# Mutating a nanobody against a Gemmobacter I78 family protein

Target, a peptidase inhibitor I78 family protein from Gemmobacter: MKMVFLAGAMMATLAACEPMGVPVVDQPNPNQCGAYDLQYLVGSPDTVLQTMRFNKPVRIIKPGMAVTMDYNPDRINFDLDRYNMISRVTCG

Starting nanobody (both chains numbered sequentially): QVQLVESGGSLVQPGGSLRLSCAASGRTFSIKGMGWFRQAPGKEREFVAAILWISVDPNYADSAKGRFTLSRDNTKNTVYLQMNSLKPDDTAVYYCAADTDWGGLESASEDLYWGQGTQVTVSS

This is the structural model for those sequences.
Amino acid sequence: MKMVFLAGAMMATLAACEPMGVPVVDQPNPNQCGAYDLQYLVGSPDTVLQTMRFNKPVRIIKPGMAVTMDYNPDRINFDLDRYNMISRVTCG
Amino acid sequence: QVQLVESGGSLVQPGGSLRLSCAASGRTFSIKGMGWFRQAPGKEREFVAAILWISVDPNYADSAKGRFTLSRDNTKNTVYLQMNSLKPDDTAVYYCAADTDWGGLESASEDLYWGQGTQVTVSS
Repeated sequence: MKMVFLAGAMMATLAACEPMGVPVVDQPNPNQCGAYDLQYLVGSPDTVLQTMRFNKPVRIIKPGMAVTMDYNPDRINFDLDRYNMISRVTCG
Repeated sequence: QVQLVESGGSLVQPGGSLRLSCAASGRTFSIKGMGWFRQAPGKEREFVAAILWISVDPNYADSAKGRFTLSRDNTKNTVYLQMNSLKPDDTAVYYCAADTDWGGLESASEDLYWGQGTQVTVSS
């Protein structure tokens, strides 16, 4: 006596194919300044930066500070929280 | 306790060049960066260029890119602004600023040290 089970394969294939060959057009590179290699600094005090030297432009951003609205993909931005701890490292 | 002295401001014709300098004295070991701002009559003080000591590359305002070059003396405590292709719109008092507390060289923060300013006038 064979029981026929219709195994409903849950087709979770909505994202099965990443677009291949998406044209690379003038998109900002979020790592052009190398910020991805600096994420280990998040949670460190700002004073650790004094022992470092960067070959990219650098900007330090404190809470409530007005900064220029320009975008520079080579510039390293270090955001500080109100305790002078590094909270974010980005390019821009 | 940092003092800044600007020099090099002058009257020049359109298309001319000037070099500004800013020498720091006092507790200069505490300086983390220096930069330049300018203020034209009836306008707010605006950022021009700055460099932090932890970086080899300056930041420039869009109005300065390609025409102005900020440089630092390797012995530190002095920065220069080389201004080329000057235009009447560059007429302003140019102020040097020093940052000792991580944070305001692009924003004219209240925590910066300021020089007295040097006048640049571009007029035919």

All structures and binding outcomes below are in silico predictions, computed rather than measured.

Variant 1. Relative to the starting nanobody, the first reference, I54→W with S55→A greatly weakened the predicted association. In CDR2, I54 had rested against target L49, F54 and V58, while S55 hydrogen-bonded to the target K56 backbone. The variant could not be placed reliably. Tryptophan may have been too bulky, and alanine lacked the bonding hydroxyl.

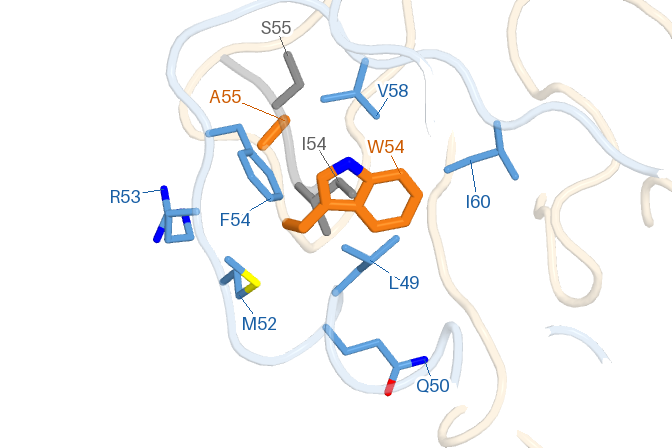
I54→W and S55→A near target L49, F54 and V58, with old side chains gray, new ones orange and target residues blue. In every panel, a dashed line is a polar contact in that particular model; a bond that most other predictions lack is treated as absent in the text.

Variant 2. W53→I and D101→N were evaluated together, and the predicted verdict was a loss. Binder position 53 only grazed target R53 in either form. In CDR3, N101 kept the backbone hydrogen bond to target K62 but, being uncharged, lost the salt bridge. Binder W102 also lost its hydrogen bond to target D46.

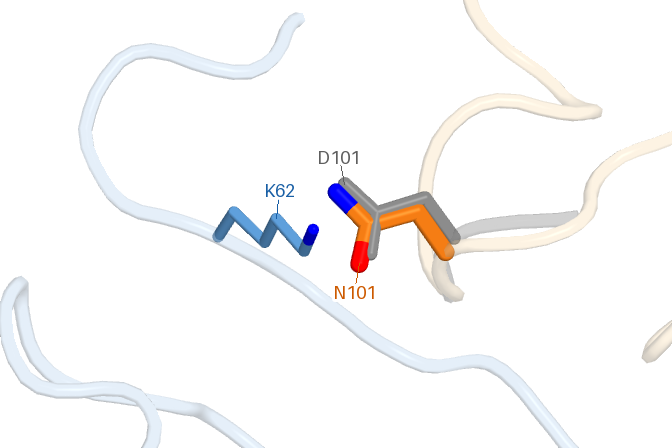
D101→N beside target K62.

Variant 3. According to the prediction, D57→T with W102→N left the binder about equally able to hold the target, and the reference stayed. T57 lay against target P57 as aspartate had. N102 gave up tryptophan's packing on target I60 and K62 but hydrogen-bonded to Q50 as well as D46. That bond and new contacts from binder L52, I54 and E106 may have compensated.

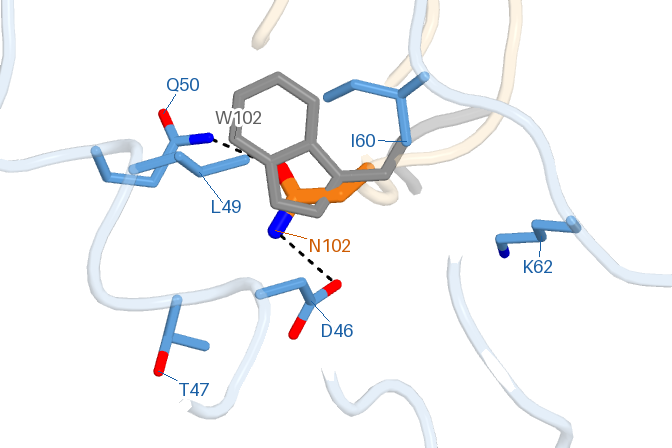
W102→N among target D46, Q50, I60 and K62.

Variant 4. I54→F with N59→T was predicted to be a severe impairment. No dependable pose emerged to replace the packing of binder I54 or the hydrogen bond from N59 to the target V58 backbone. A second aromatic at position 54 suggested limited room there, although N59→T could have contributed.

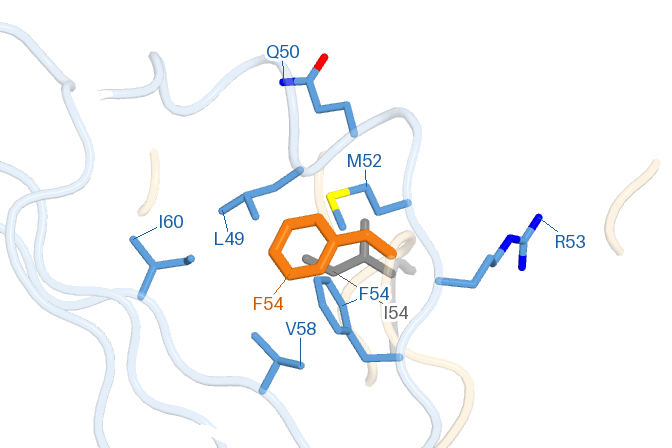
I54→F near target L49, F54 and V58.

Variant 5. When S55→D and G103→Q were modeled, the complex was strongly destabilized and its geometry became uncertain. Binder G103 had only brushed target M65, whereas S55 had bonded to the target K56 backbone and touched V58. Aspartate plausibly suited that spot poorly, being charged and without serine's donor hydroxyl.

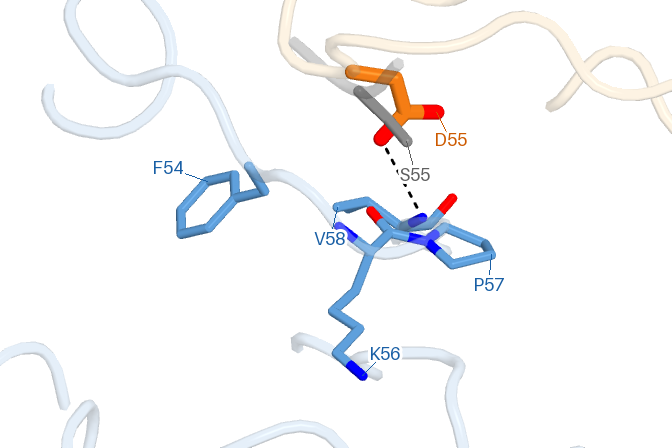
S55→D near target K56, P57 and V58.

Variant 6. With V56→D and G103→A applied, predicted binding went up, and this variant became the reference. Binder V56 had leaned on the target loop at R53 and N55. D56 formed a salt bridge with R53, while keeping the N55 contact and the backbone hydrogen bond to target F54. A103 remained marginal to target M65, so the charge pair was the likelier source of the gain.

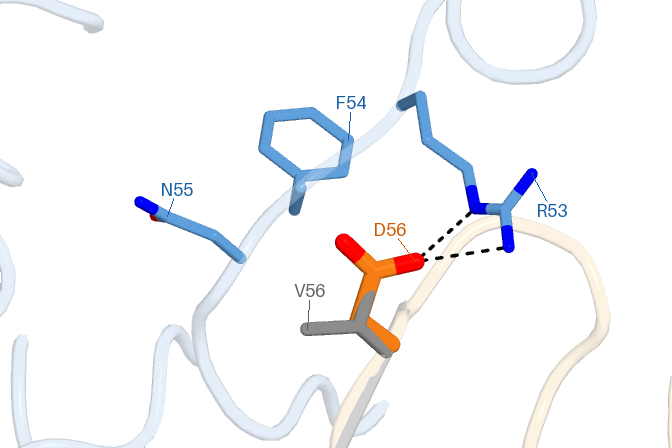
V56→D beside target R53, F54 and N55.

Variant 7. Relative to the new reference, I54→T with D56→E weakened the predicted association. T54 hydrogen-bonded to the backbone of target L49 and M52 but no longer packed against L49. E56 touched target R53 without forming the salt bridge and lost the N55 contact. Keeping the charge on a longer side chain had not preserved the pairing.

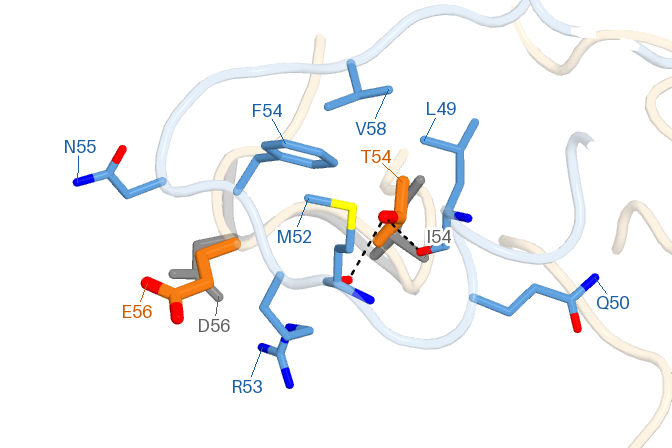
I54→T and D56→E near target L49, M52, R53 and N55.

Variant 8. S55→L and W102→N were evaluated next, and the predicted verdict was a large loss. Without a credible pose, the new contacts were unknown. N102 had been tolerated in variant 3, on a different background, so suspicion fell on leucine, which could not reproduce the hydrogen bond from binder S55 to target K56.

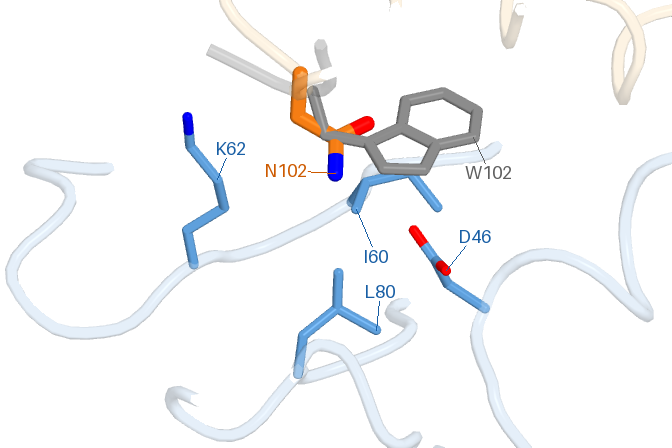
W102→N near target D46, I60, K62 and L80.

Variant 9. According to the prediction, D56→S with N59→L made the binder worse at holding the target. S56 hydrogen-bonded to the target F54 backbone but lost the R53 salt bridge and N55 contact. L59 exchanged a hydrogen bond to the target V58 backbone for packing against P57 and R75. Either change could have been costly.

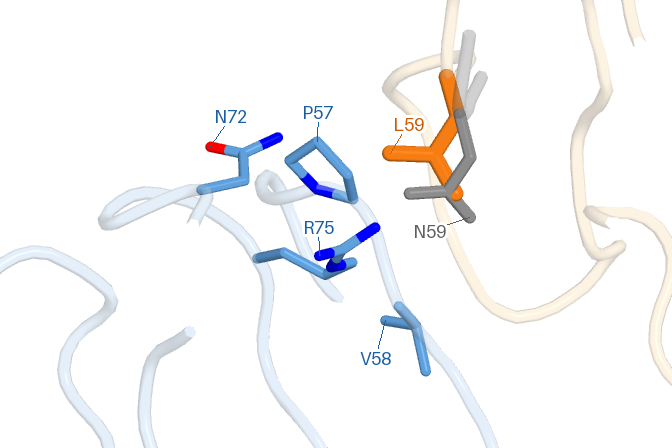
N59→L near target P57, V58 and R75.

Variant 10. D56→S with D57→G was a probable impairment in the model. S56 again had no salt bridge to target R53, and G57 only skimmed target K56 and P57, where aspartate had packed. Two losses sharing S56 pointed toward the missing charge pair, though neither isolated it.

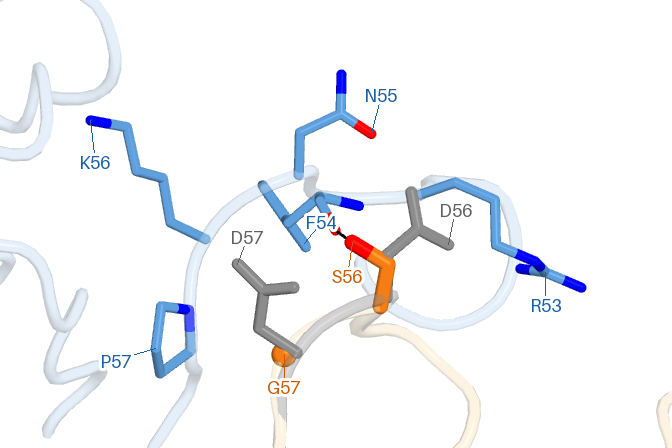
D56→S and D57→G along target R53 to P57.

Variant 11. When I54→V and N59→W were modeled, the complex was stabilized, and this variant became the reference. The smaller V54 kept its contacts with target L49, F54 and V58 and added M52, suggesting a snugger fit in that hydrophobic patch. Binder W102 gained packing against target L80. However, W59 made no lasting target contact, and binder E106 lost its salt bridges to target R59 and R75, so the contacts only partly explained the gain.

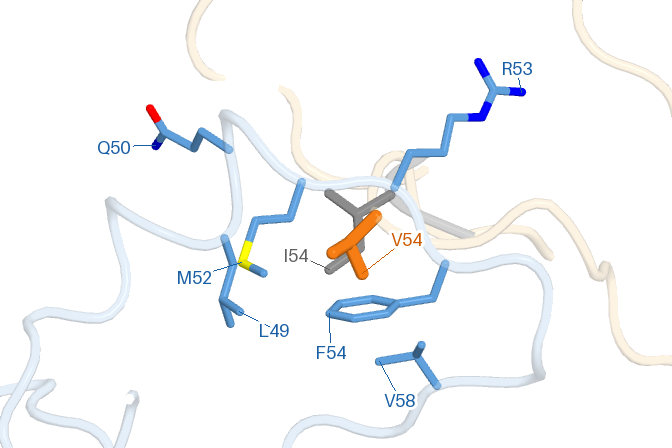
I54→V among target L49, M52, F54 and V58.

Variant 12. With L52→N and W102→M applied, predicted binding fell sharply, and the binder had no well-defined placement. Binder L52 had covered target V58, while W102 had hydrogen-bonded to target D46 and packed against I60 and L80. Asparagine was probably a poor partner for valine, and methionine's side chain could not donate the hydrogen bond.

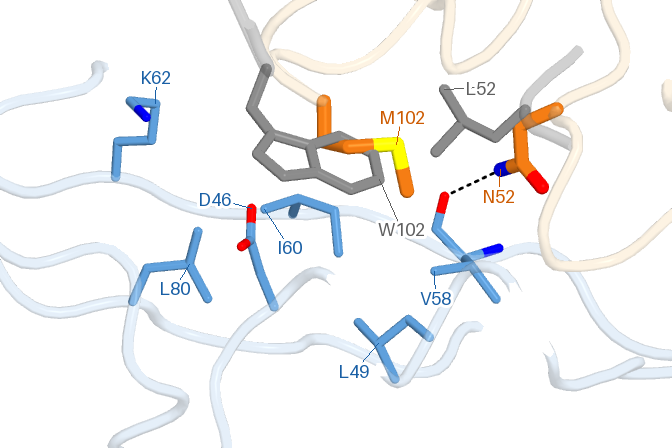
L52→N and W102→M near target D46, V58, I60 and L80.

Variant 13. Relative to the reference, K32→Q with V54→M greatly weakened the predicted association. In CDR1, position 32 stayed at the fringe of target D46 and Q50, though it lost its positive charge. M54 reached target I60 but lost M52. The longer side chain may have fitted less well, but these modest contact changes did not explain so large a drop.

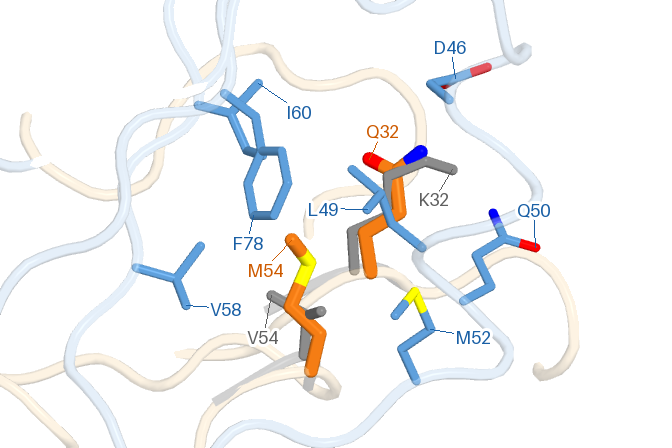
K32→Q and V54→M near target D46, Q50, M52 and I60.

Variant 14. S55→T and D56→S were evaluated together, and the predicted verdict was a large loss. No reliable pose was found, although S56 had allowed one in variants 9 and 10. That implicated threonine, which kept a hydroxyl but added a methyl group that may have crowded the approach to target K56 and V58.

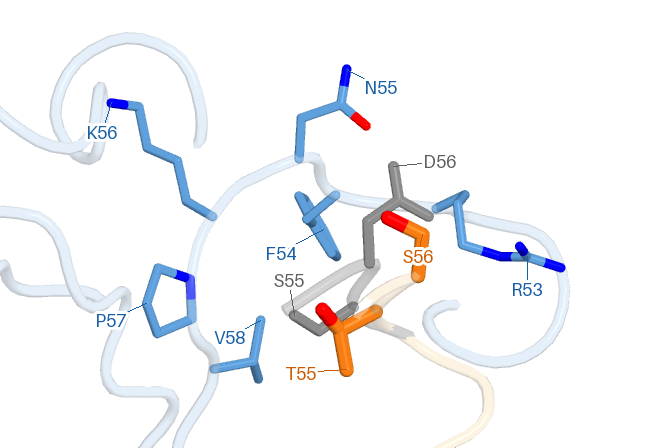
S55→T and D56→S near target R53, K56 and V58.

Variant 15. According to the prediction, V54→T with D57→E made the binder worse at holding the target. E57 preserved the contacts with target K56 and P57. T54 hydrogen-bonded to the backbone of target L49 and M52 but gave up packing against L49, M52 and F54. Threonine and valine have similar shapes, so the patch seemed to prefer nonpolar contact to extra hydrogen bonds.

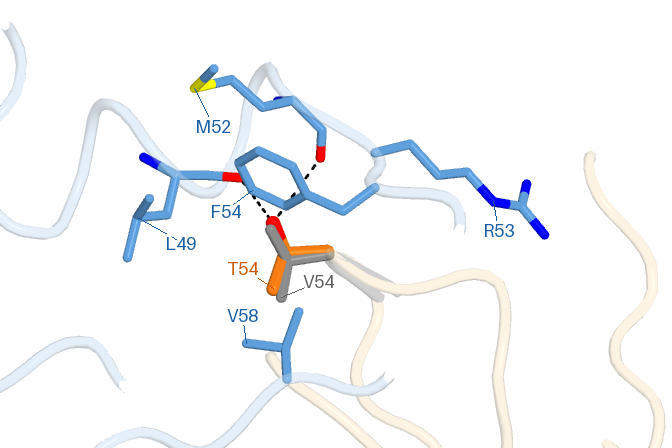
V54→T among target L49, M52, F54 and V58.

Variant 16. V54→F with W102→Y was predicted to be a severe impairment. Like methionine, binder F54 reached target I60 and lost M52, and binder D56 slipped off target N55. Y102 kept the hydrogen bond to target D46 and touched more residues, while binder K32 gained a salt bridge to D46. The added contacts did not account for the outcome, and crowding at position 54 remained a plausible cause.

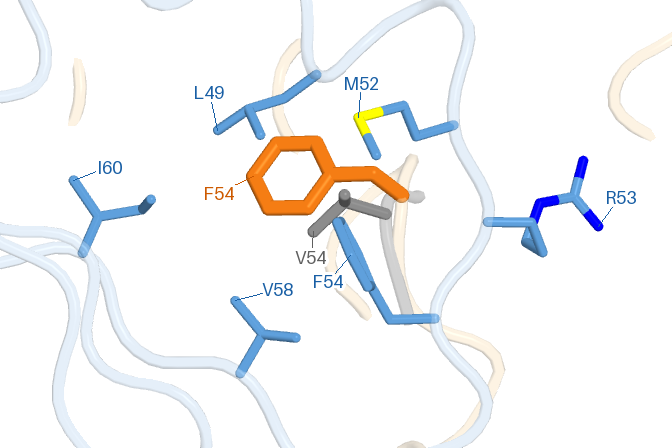
V54→F near target L49, M52, V58 and I60.

Variant 17. When S55→I and D56→G were modeled, the complex was strongly destabilized, with no trustworthy pose. The mutations removed both the hydroxyl that had bonded to the target K56 backbone and the carboxylate that had paired with target R53. Their separate costs could not be determined.

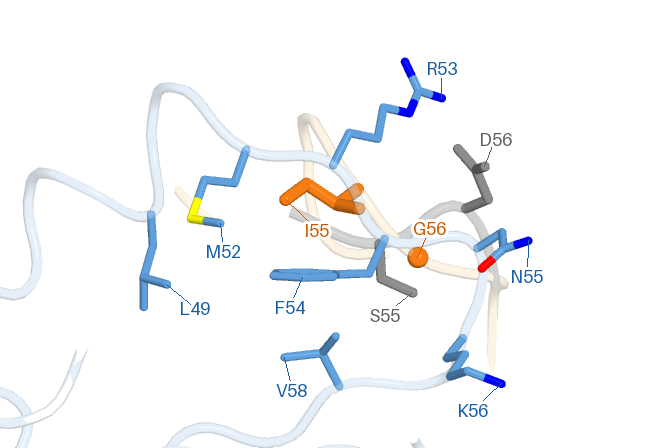
S55→I and D56→G laid onto the reference pose, near target R53, K56 and V58.

The best design was variant 11, carrying I54→V, V56→D, N59→W and G103→A. Its predicted binding was far better than that of the starting nanobody, with moderate confidence in the modeled interface.

Final nanobody: QVQLVESGGSLVQPGGSLRLSCAASGRTFSIKGMGWFRQAPGKEREFVAAILWVSDDPWYADSAKGRFTLSRDNTKNTVYLQMNSLKPDDTAVYYCAADTDWAGLESASEDLYWGQGTQVTVSS

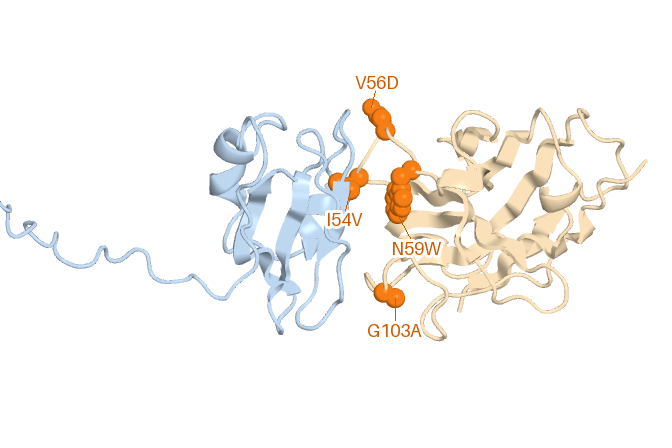
The final complex, with the target pale blue, the binder pale orange and side chains that differ from the start shown as orange spheres.

The predictions favored an interface carried by CDR2, although paired mutations made each positional preference an inference. Binder position 54 suited a compact, branched hydrophobic residue, valine or isoleucine, against target L49, M52, F54 and V58. Aromatics, methionine and threonine there all accompanied predicted losses. Position 55 favored serine, bonded to the target K56 backbone, and every variant that replaced it lacked a reliable pose. Position 56 favored aspartate, paired with target R53, over glutamate, serine or glycine. Alongside these, binder L52 covered target V58, and D57 lay against target K56 and P57.

In CDR3, the predictions favored keeping D101 beside target K62 and a hydrogen-bond donor at 102 facing target D46, with tryptophan also covering I60 and L80. Binder W59 and A103 were carried forward without a clear interface role. The main things to avoid were bulk or polarity at binder position 54, any replacement of S55, and loss of the salt bridge from D56.